# A nanobody against a chemoreceptor zinc-binding domain protein

The starting design is a nanobody that sets all three CDR loops against the helices of its target, a chemoreceptor zinc-binding domain-containing protein from a Paracoccaceae bacterium. Every structure and change in binding described here is computed, not measured.

Target: MEQFDRQDLDVQIQQALGTHGALKHKLRDAVENGRLPRPAHAIATDCACKFGKWLHHLKSDQSVARSPHYRAVVNAHSGFHRAAGRVARLVEDGRPDRAAEMLNELGYRQASDVLMAEMQAWRRSI

Starting design: QVQLVESGGGLVQAGGSLRLSCAASGSIFSTNAVGWYRQAPGKQRELVAAIASTGLTNYADSVKGRFTLSRDNAKNTVYLQMNSLKPEDTAVYYCNVMYGGDYWGQGTQVTVSS

Computed backbone of the complex, before any changes:
């Protein structure tokens, strides 16, 4: 069982905050262009992204896995990918105007805001 | 397994107030965001208010300024205070976790008469 390094954990979360912002921009661009860079099911799958794989790896560290902050981020990350996947599905189905509306609806906004807030709260706890 | 129970609905005249409760078994709210949804007859269920495990709240434009979410972690309960109620708020109200609950309870009926 490897101990996590608090500085490395903080750096990884900080990088994930940037990656989250970049994914939001890429999704918005895809909606505007009517073209996805990847299939919608891949966008919906949290364990396929770099941050998701890193979160899965941390599950083997009991001190991290028991953290309510870690668990909240895992849940919020999964929720964001599902919300992003729903937007992406509309683009795939030829409904980019409806996809643009969904980006502004409470369900997507909350999924994005919650993930940001939970990652920042996790940083503060370490 | 997670179980959420809604309560506090009723009949109220326009301009009145109600407070809905969402009680959970276990400590689900410390690791999950929770949403209040409503469904009027013949309409799709819509999210109207949400509270993150951090306490961050967001509201649909149609209820902003009239509805307020709060949380009591000691009781593992989320409250939706609904003020200045309008007939358009008439619906069955549900609470659920934001990210993947396929289970919906019976909800609590809110009826606002003119």
């Amino acid at each position: 069982m490897e101990q996590f390094d608090r500085q490395d954990l903080d750096v990884q979360i900080q990088q994930a905050l940037g990656t989250h912002g970049a994914l939001k921009h890429k999704l918005r661009d895809a909606v505007e262009n009517g073209r996805l860079p990847r299939p919608a099911h891949a966008i919906a799958t949290d364990c396929a992204c770099k941050f998701g794989k890193w979160l899965h790896h941390l599950k083997s560290d009991q001190s991290v896995a028991r953290s309510p902050h870690y668990r909240a981020v895992v849940n919020a990350h999964s929720g964001f990918h599902r919300a992003a996947g729903r937007v992406a599905r509309l683009v795939e189905d030829g409904r980019p105007d409806r996809a643009a509306e969904m980006l502004n609806e409470l369900g997507y906004r909350q999924a994005s805001d919650v993930l940001m807030a939970e990652m920042q709260a996790w940083r503060r706890s370490i | 397994q997670v179980q959420l129970v809604e309560s506090g609905g009723g009949l109220v005249q326009a301009g009145g107030s109600l407070r809905l409760s969402c009680a959970a078994s276990g400590s689900i709210f410390s690791t999950n965001a929770v949403g209040w949804y409503r469904q009027a007859p013949g309409k799709q269920r819509e999210l109207v208010a949400a509270i993150a495990s951090t306490g961050l709240t967001n509201y649909a434009d149609s209820v902003k300024g009239r509805f307020t979410l709060s949380r009591d972690n000691a009781k593992n309960t989320v409250y939706l205070q609904m003020n200045s109620l309008k007939p358009e708020d008439t619906a069955v109200y549900y609470c659920n976790v934001m990210y993947g609950g396929d289970y919906w309870g019976q909800g609590t009926q809110v009826t606002v008469s003119s």

Numbering runs sequentially along each chain, not by an antibody scheme. In CDR1, binder T31 rests on target P68 and R71, while N32 hydrogen-bonds to target N75. CDR2 covers the target helix from Q110 to E118, and framework residue L47 meets target L106. In CDR3, binder M98 leans on target Q110, and Y99 lies across target A76, G79 and A111.

Each round changes the working design, the best so far, which is replaced only when a variant ranks higher. All swaps are in the binder.

## CDR2 and CDR3 against the helices

Round 1 swaps S to T at position 53 and Y to L at position 99, and ranks lower. Binder S53 normally hydrogen-bonds to target E118 through both side chain and backbone. An added methyl might crowd those bonds, or leucine might replace the flat ring poorly, but the variant has no reliable pose to check.

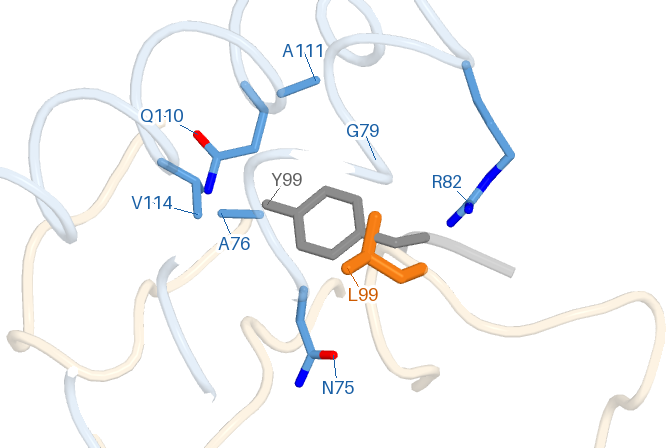
Y to L at position 99, with the old side chain gray, the new one orange, and target residues including A76, G79 and A111 blue. Throughout, dashed lines are the polar contacts of just the one model drawn; the text counts only contacts that most of the models share.

Round 2, A to R at position 52 with L to N at position 56, ranks far lower. The original residues touch target V114 and D113 respectively. The variant cannot be placed with confidence, so poor tolerance of a long charged chain or a polar amide here is only a guess.

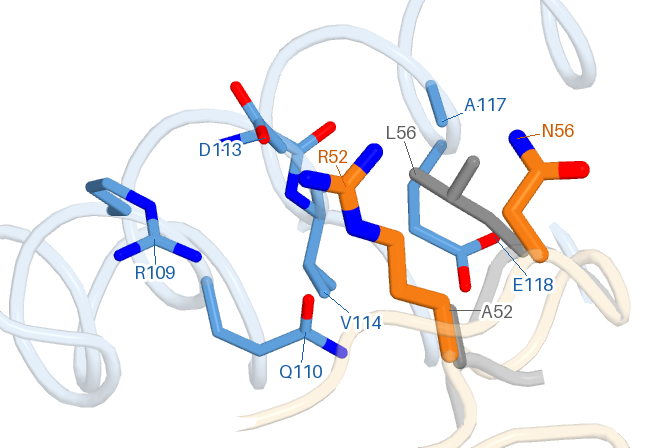
A to R at position 52 and L to N at position 56, overlaid on the earlier pose near target D113 and V114.

Round 3 pairs N to F at position 58 with Y to H at position 99. It ranks higher and becomes the working design. Binder F58 gives up a hydrogen bond to target Q110 but spreads over target Q110, D113 and V114. H99 leaves tyrosine's contacts for target N75, and binder T54 and L56 lose packing. The new phenyl ring may outweigh those losses, though neither swap is tested alone.

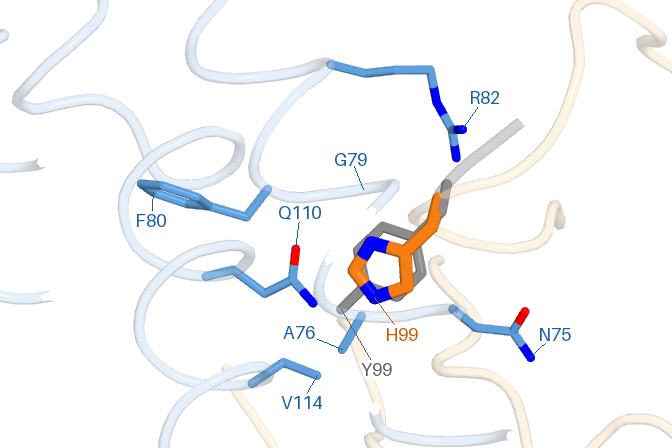
Y to H at position 99, near target N75, A76, G79 and R82.

In round 4, T to Y at position 54 ranks far lower. Threonine only grazes target A117, E118 and A121, whereas tyrosine meets target P68 and H69 in a shifted pose. Target V114 loses binder A52 and picks up M98. The large ring probably does not fit the earlier arrangement.

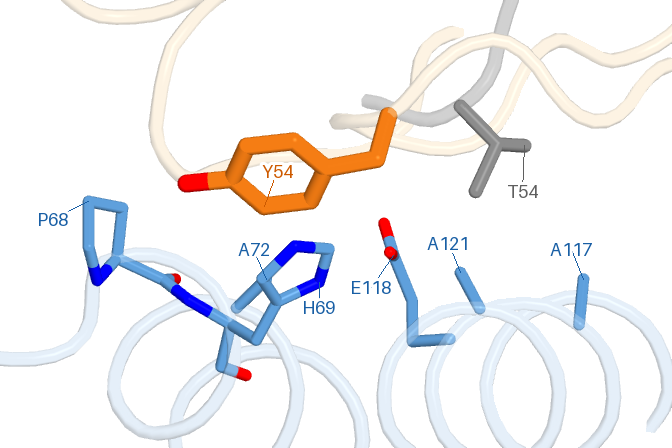
T to Y at position 54, with target P68, H69, A117 and E118.

## CDR1 and the rim

Round 5 tries T to V at position 31 and ranks about the same, so threonine stays. The similarly shaped valine keeps the packing against target P68 and R71 and the backbone bond to target N75, suggesting the hydroxyl adds little at this stage.

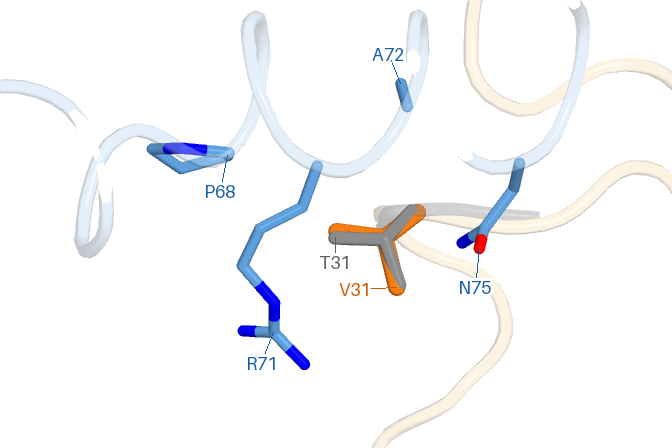
T to V at position 31, beside target P68, R71 and N75.

With T to P at position 31, round 6 ranks lower. Only the contact with target R71 survives. Proline restricts the backbone and lacks an amide hydrogen, which may explain losing both target P68 and the bond to target N75.

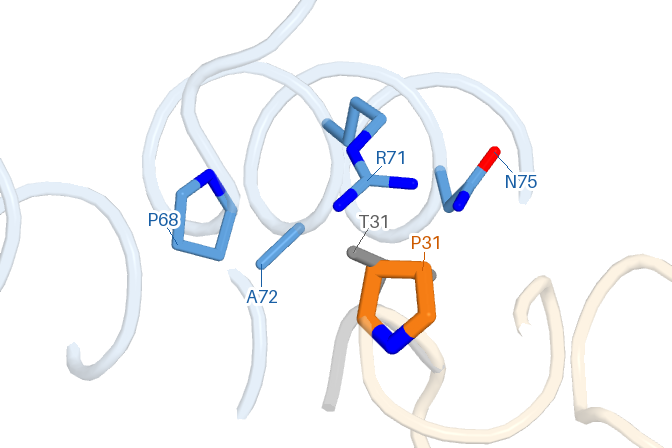
T to P at position 31, beside target P68, R71 and N75.

Round 7, Y to F at position 59, leaves the ranking essentially level and is not kept. Either ring just brushes target L106, with phenylalanine also near target R109, so the hydroxyl seems to have little role in the interface.

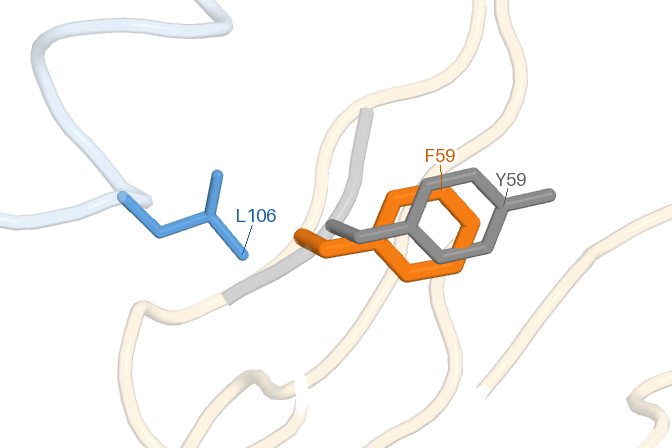
Y to F at position 59, near target L106.

## The polar patch and the neighboring helix

Round 8 swaps M to N at position 98 and ranks higher, so N98 is carried forward. Methionine lies against target Q110, while asparagine hydrogen-bonds to target S78, R82 and the backbone of N75. Packing on target N75 passes from binder H99 to N32. A short amide that both donates and accepts hydrogen bonds appears well matched to this polar patch.

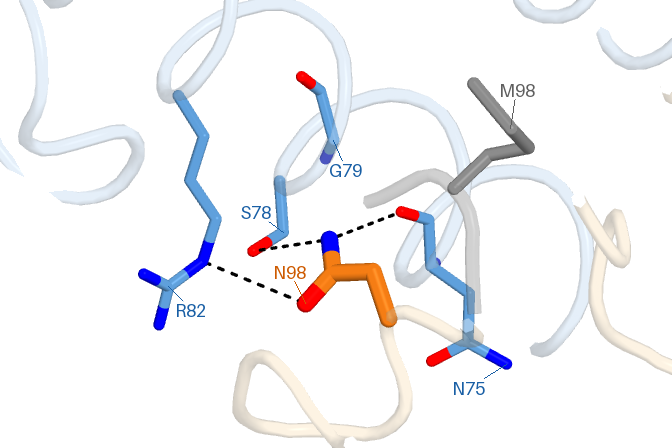
M to N at position 98, with the old binder overlaid on the new pose near target N75, S78 and R82.

Round 9 combines T to D at position 31 with F to N at position 58, and ranks far lower. Binder D31 gains a salt bridge to target R71 but leaves target P68 and A72. N58 keeps target Q110 without reaching D113 or V114. A charge pair, costly to strip of water, apparently cannot repay the packing lost at both sites.

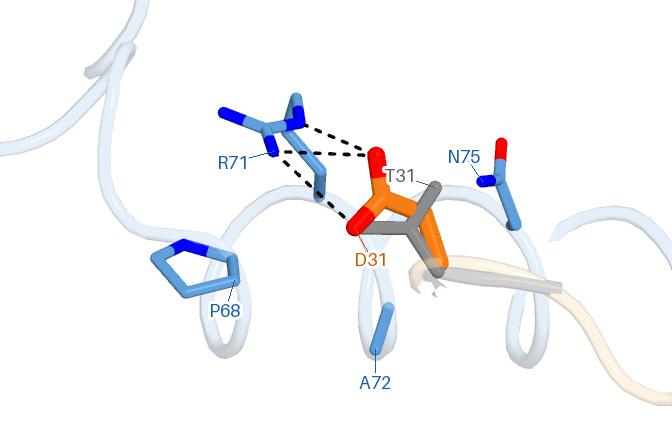
T to D at position 31, with target P68, R71, A72 and N75.

Round 10 brings F to G at position 58 and H to F at position 99. The pair ranks higher and joins N98 in the working design. Where H99 hardly reaches target N75, F99 settles against target Q110, A111 and V114, its backbone bonding to target R82 and R86. Binder G58 makes almost no contact, but L56 regains target D113. In effect, CDR3 takes over covering target Q110 and V114 with a ring, which may make a ring at 58 unnecessary.

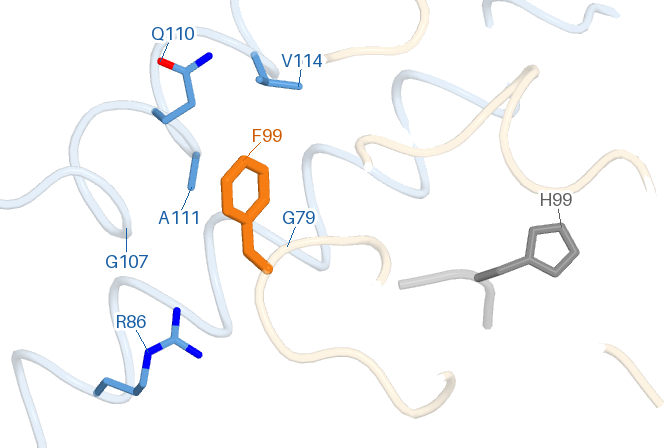
H to F at position 99, with the old binder overlaid on the new pose near target R86, Q110, A111 and V114.

## Along the target helix from L106 to E118

Round 11, S to T at position 53 plus F to I at position 99, ranks far lower. No trustworthy pose shows what becomes of the bonds to target E118 or the ring's contacts. As in round 1, T53 comes with an aliphatic residue at 99, so either could be responsible.

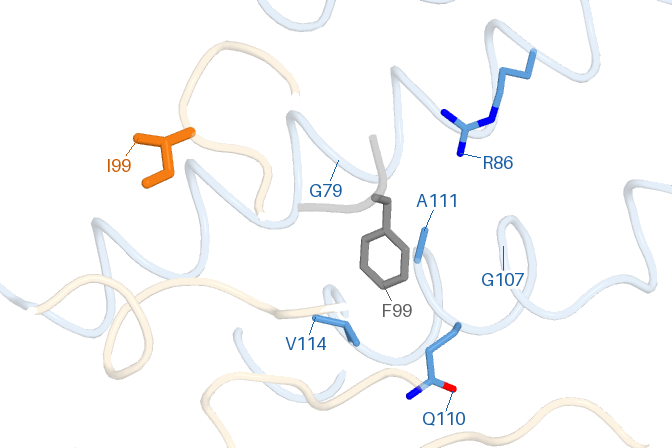
F to I at position 99, overlaid on the earlier pose near target Q110, A111 and V114.

Swapping G to Y at position 58 and Y to L at position 59 ranks far lower in round 12. Binder Y58 covers target Q110, D113 and V114, L59 stays peripheral, and G100 gains a backbone bond to target R82. However, binder T54 loses its hold on target E118, and N32 its packing on target N75. Bulk at 58 may now unsettle the other contacts.

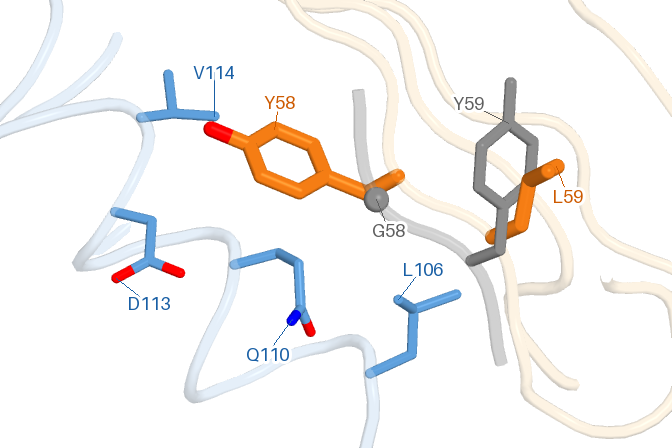
G to Y at position 58 and Y to L at position 59, with target L106, Q110, D113 and V114.

Round 13 changes N to T at position 98 and F to Y at position 99, and the result ranks far lower. Binder T98 touches target N75 and S78 but lacks asparagine's bond to the target backbone. Y99 trades target V114 for G79 and loses its bond to target R82. CDR2 gains a bond to target Q110 but loses one to target E118, along with packing on target D113. Both swaps plausibly contribute.

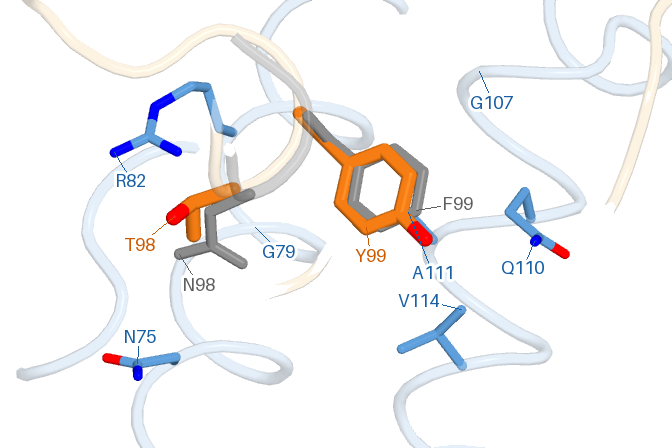
N to T at position 98 and F to Y at position 99, near target N75, R82, Q110 and V114.

In round 14, T to P at position 57 with N to T at position 98 ranks lower. Position 57 still only skims target Q110, although binder L56 gains a backbone bond to it. T98 again misses the backbone of target N75, suggesting that the amide's reach matters.

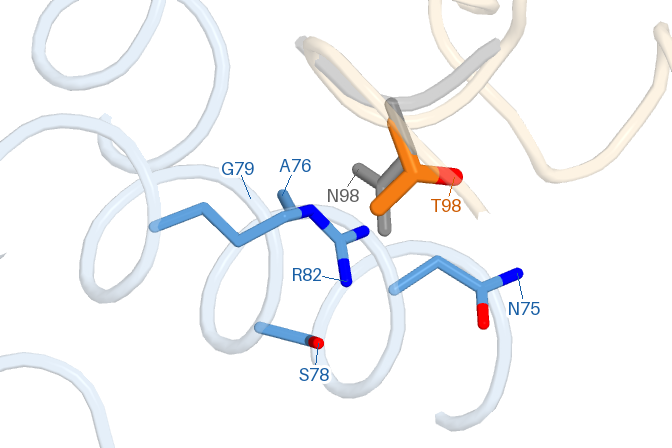
N to T at position 98, beside target N75, S78 and R82.

Round 15 takes Y to T at position 59 and F to Y at position 99, and ranks far lower. Position 59 remains marginal, while Y99 again loses target V114 and R82. Binder T31 also leaves target A72, and T54 loses its bond to target E118. The echo of round 13 hints that the extra hydroxyl displaces the ring.

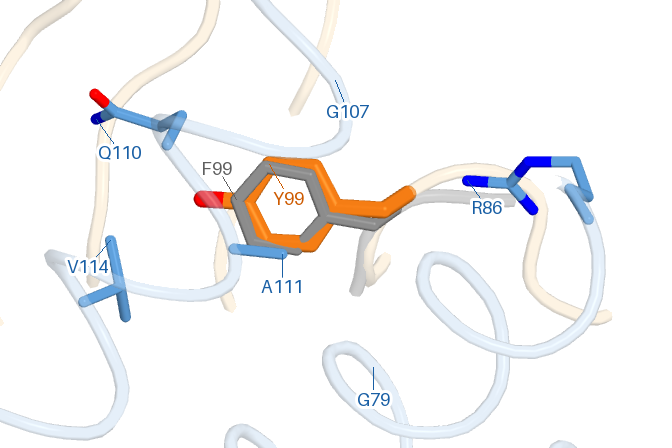
F to Y at position 99, with target R86, Q110, A111 and V114.

Round 16, G to A at position 58 and F to W at position 99, ranks lower. Binder A58 touches target Q110, and W99 adds target G79 to phenylalanine's packing. Yet hydrogen bonds from binder positions 54, 98 and 99 to target E118, N75 and R82 disappear, as does L56's contact with target D113. The added bulk seems to cost more than it supplies.

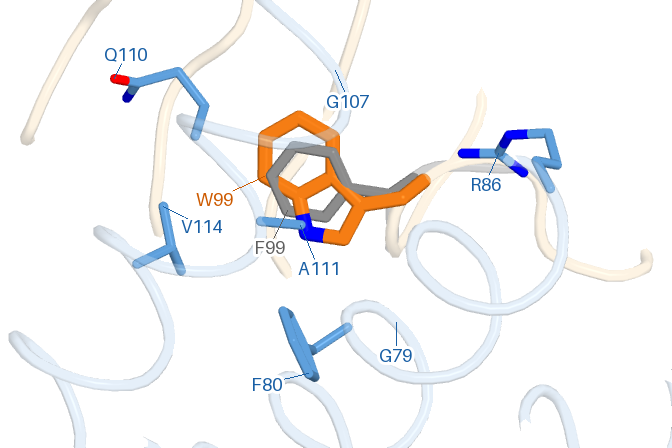
F to W at position 99, with target G79, Q110, A111 and V114.

For round 17, L to W at position 56 ranks far lower. Tryptophan touches target D113 just as leucine does, and binder G100 gains a backbone bond to target R82. But binder T54 loses target E118 and N98 loses its bond to target N75, so the indole probably nudges both loops out of place.

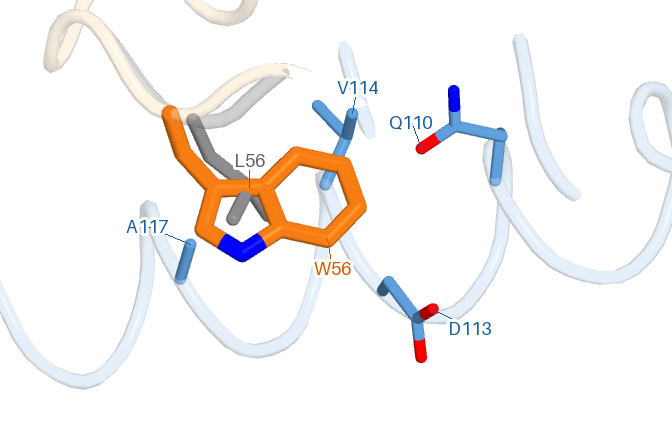
L to W at position 56, near target Q110, D113, V114 and A117.

## The whole interface

The best design comes from round 10 and ranks far higher than the start, with a confidently predicted interface. Its net swaps are N to G at position 58, M to N at position 98 and Y to F at position 99.

Final design: QVQLVESGGGLVQAGGSLRLSCAASGSIFSTNAVGWYRQAPGKQRELVAAIASTGLTGYADSVKGRFTLSRDNAKNTVYLQMNSLKPEDTAVYYCNVNFGGDYWGQGTQVTVSS

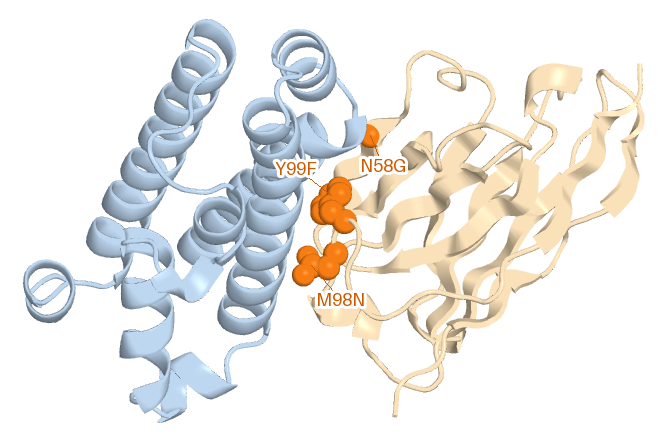
The final complex, with the target pale blue, the binder pale orange and side chains that differ from the start as orange spheres.

The predictions favor a CDR3 that pairs a short polar amide with a plain aromatic ring. Binder N98, the only gain isolated by a single swap, bonds to target N75 and R82. F99 covers target Q110, A111 and V114 while its backbone engages target R82 and R86. Variants replacing it with tyrosine, tryptophan or isoleucine all rank lower, though each carries a second swap.

In CDR2, they favor modest side chains: A52 against target V114, S53 and T54 bonding to target E118, L56 against target D113, and glycine at 58 once F99 is present. In CDR1, threonine or valine at 31 suits target P68 and R71, with binder N32 bonding to target N75.

They argue against proline at 31 and large rings at 54 or 56. More generally, extra packing tends not to improve predicted binding here when it costs the hydrogen bonds to target N75 and E118.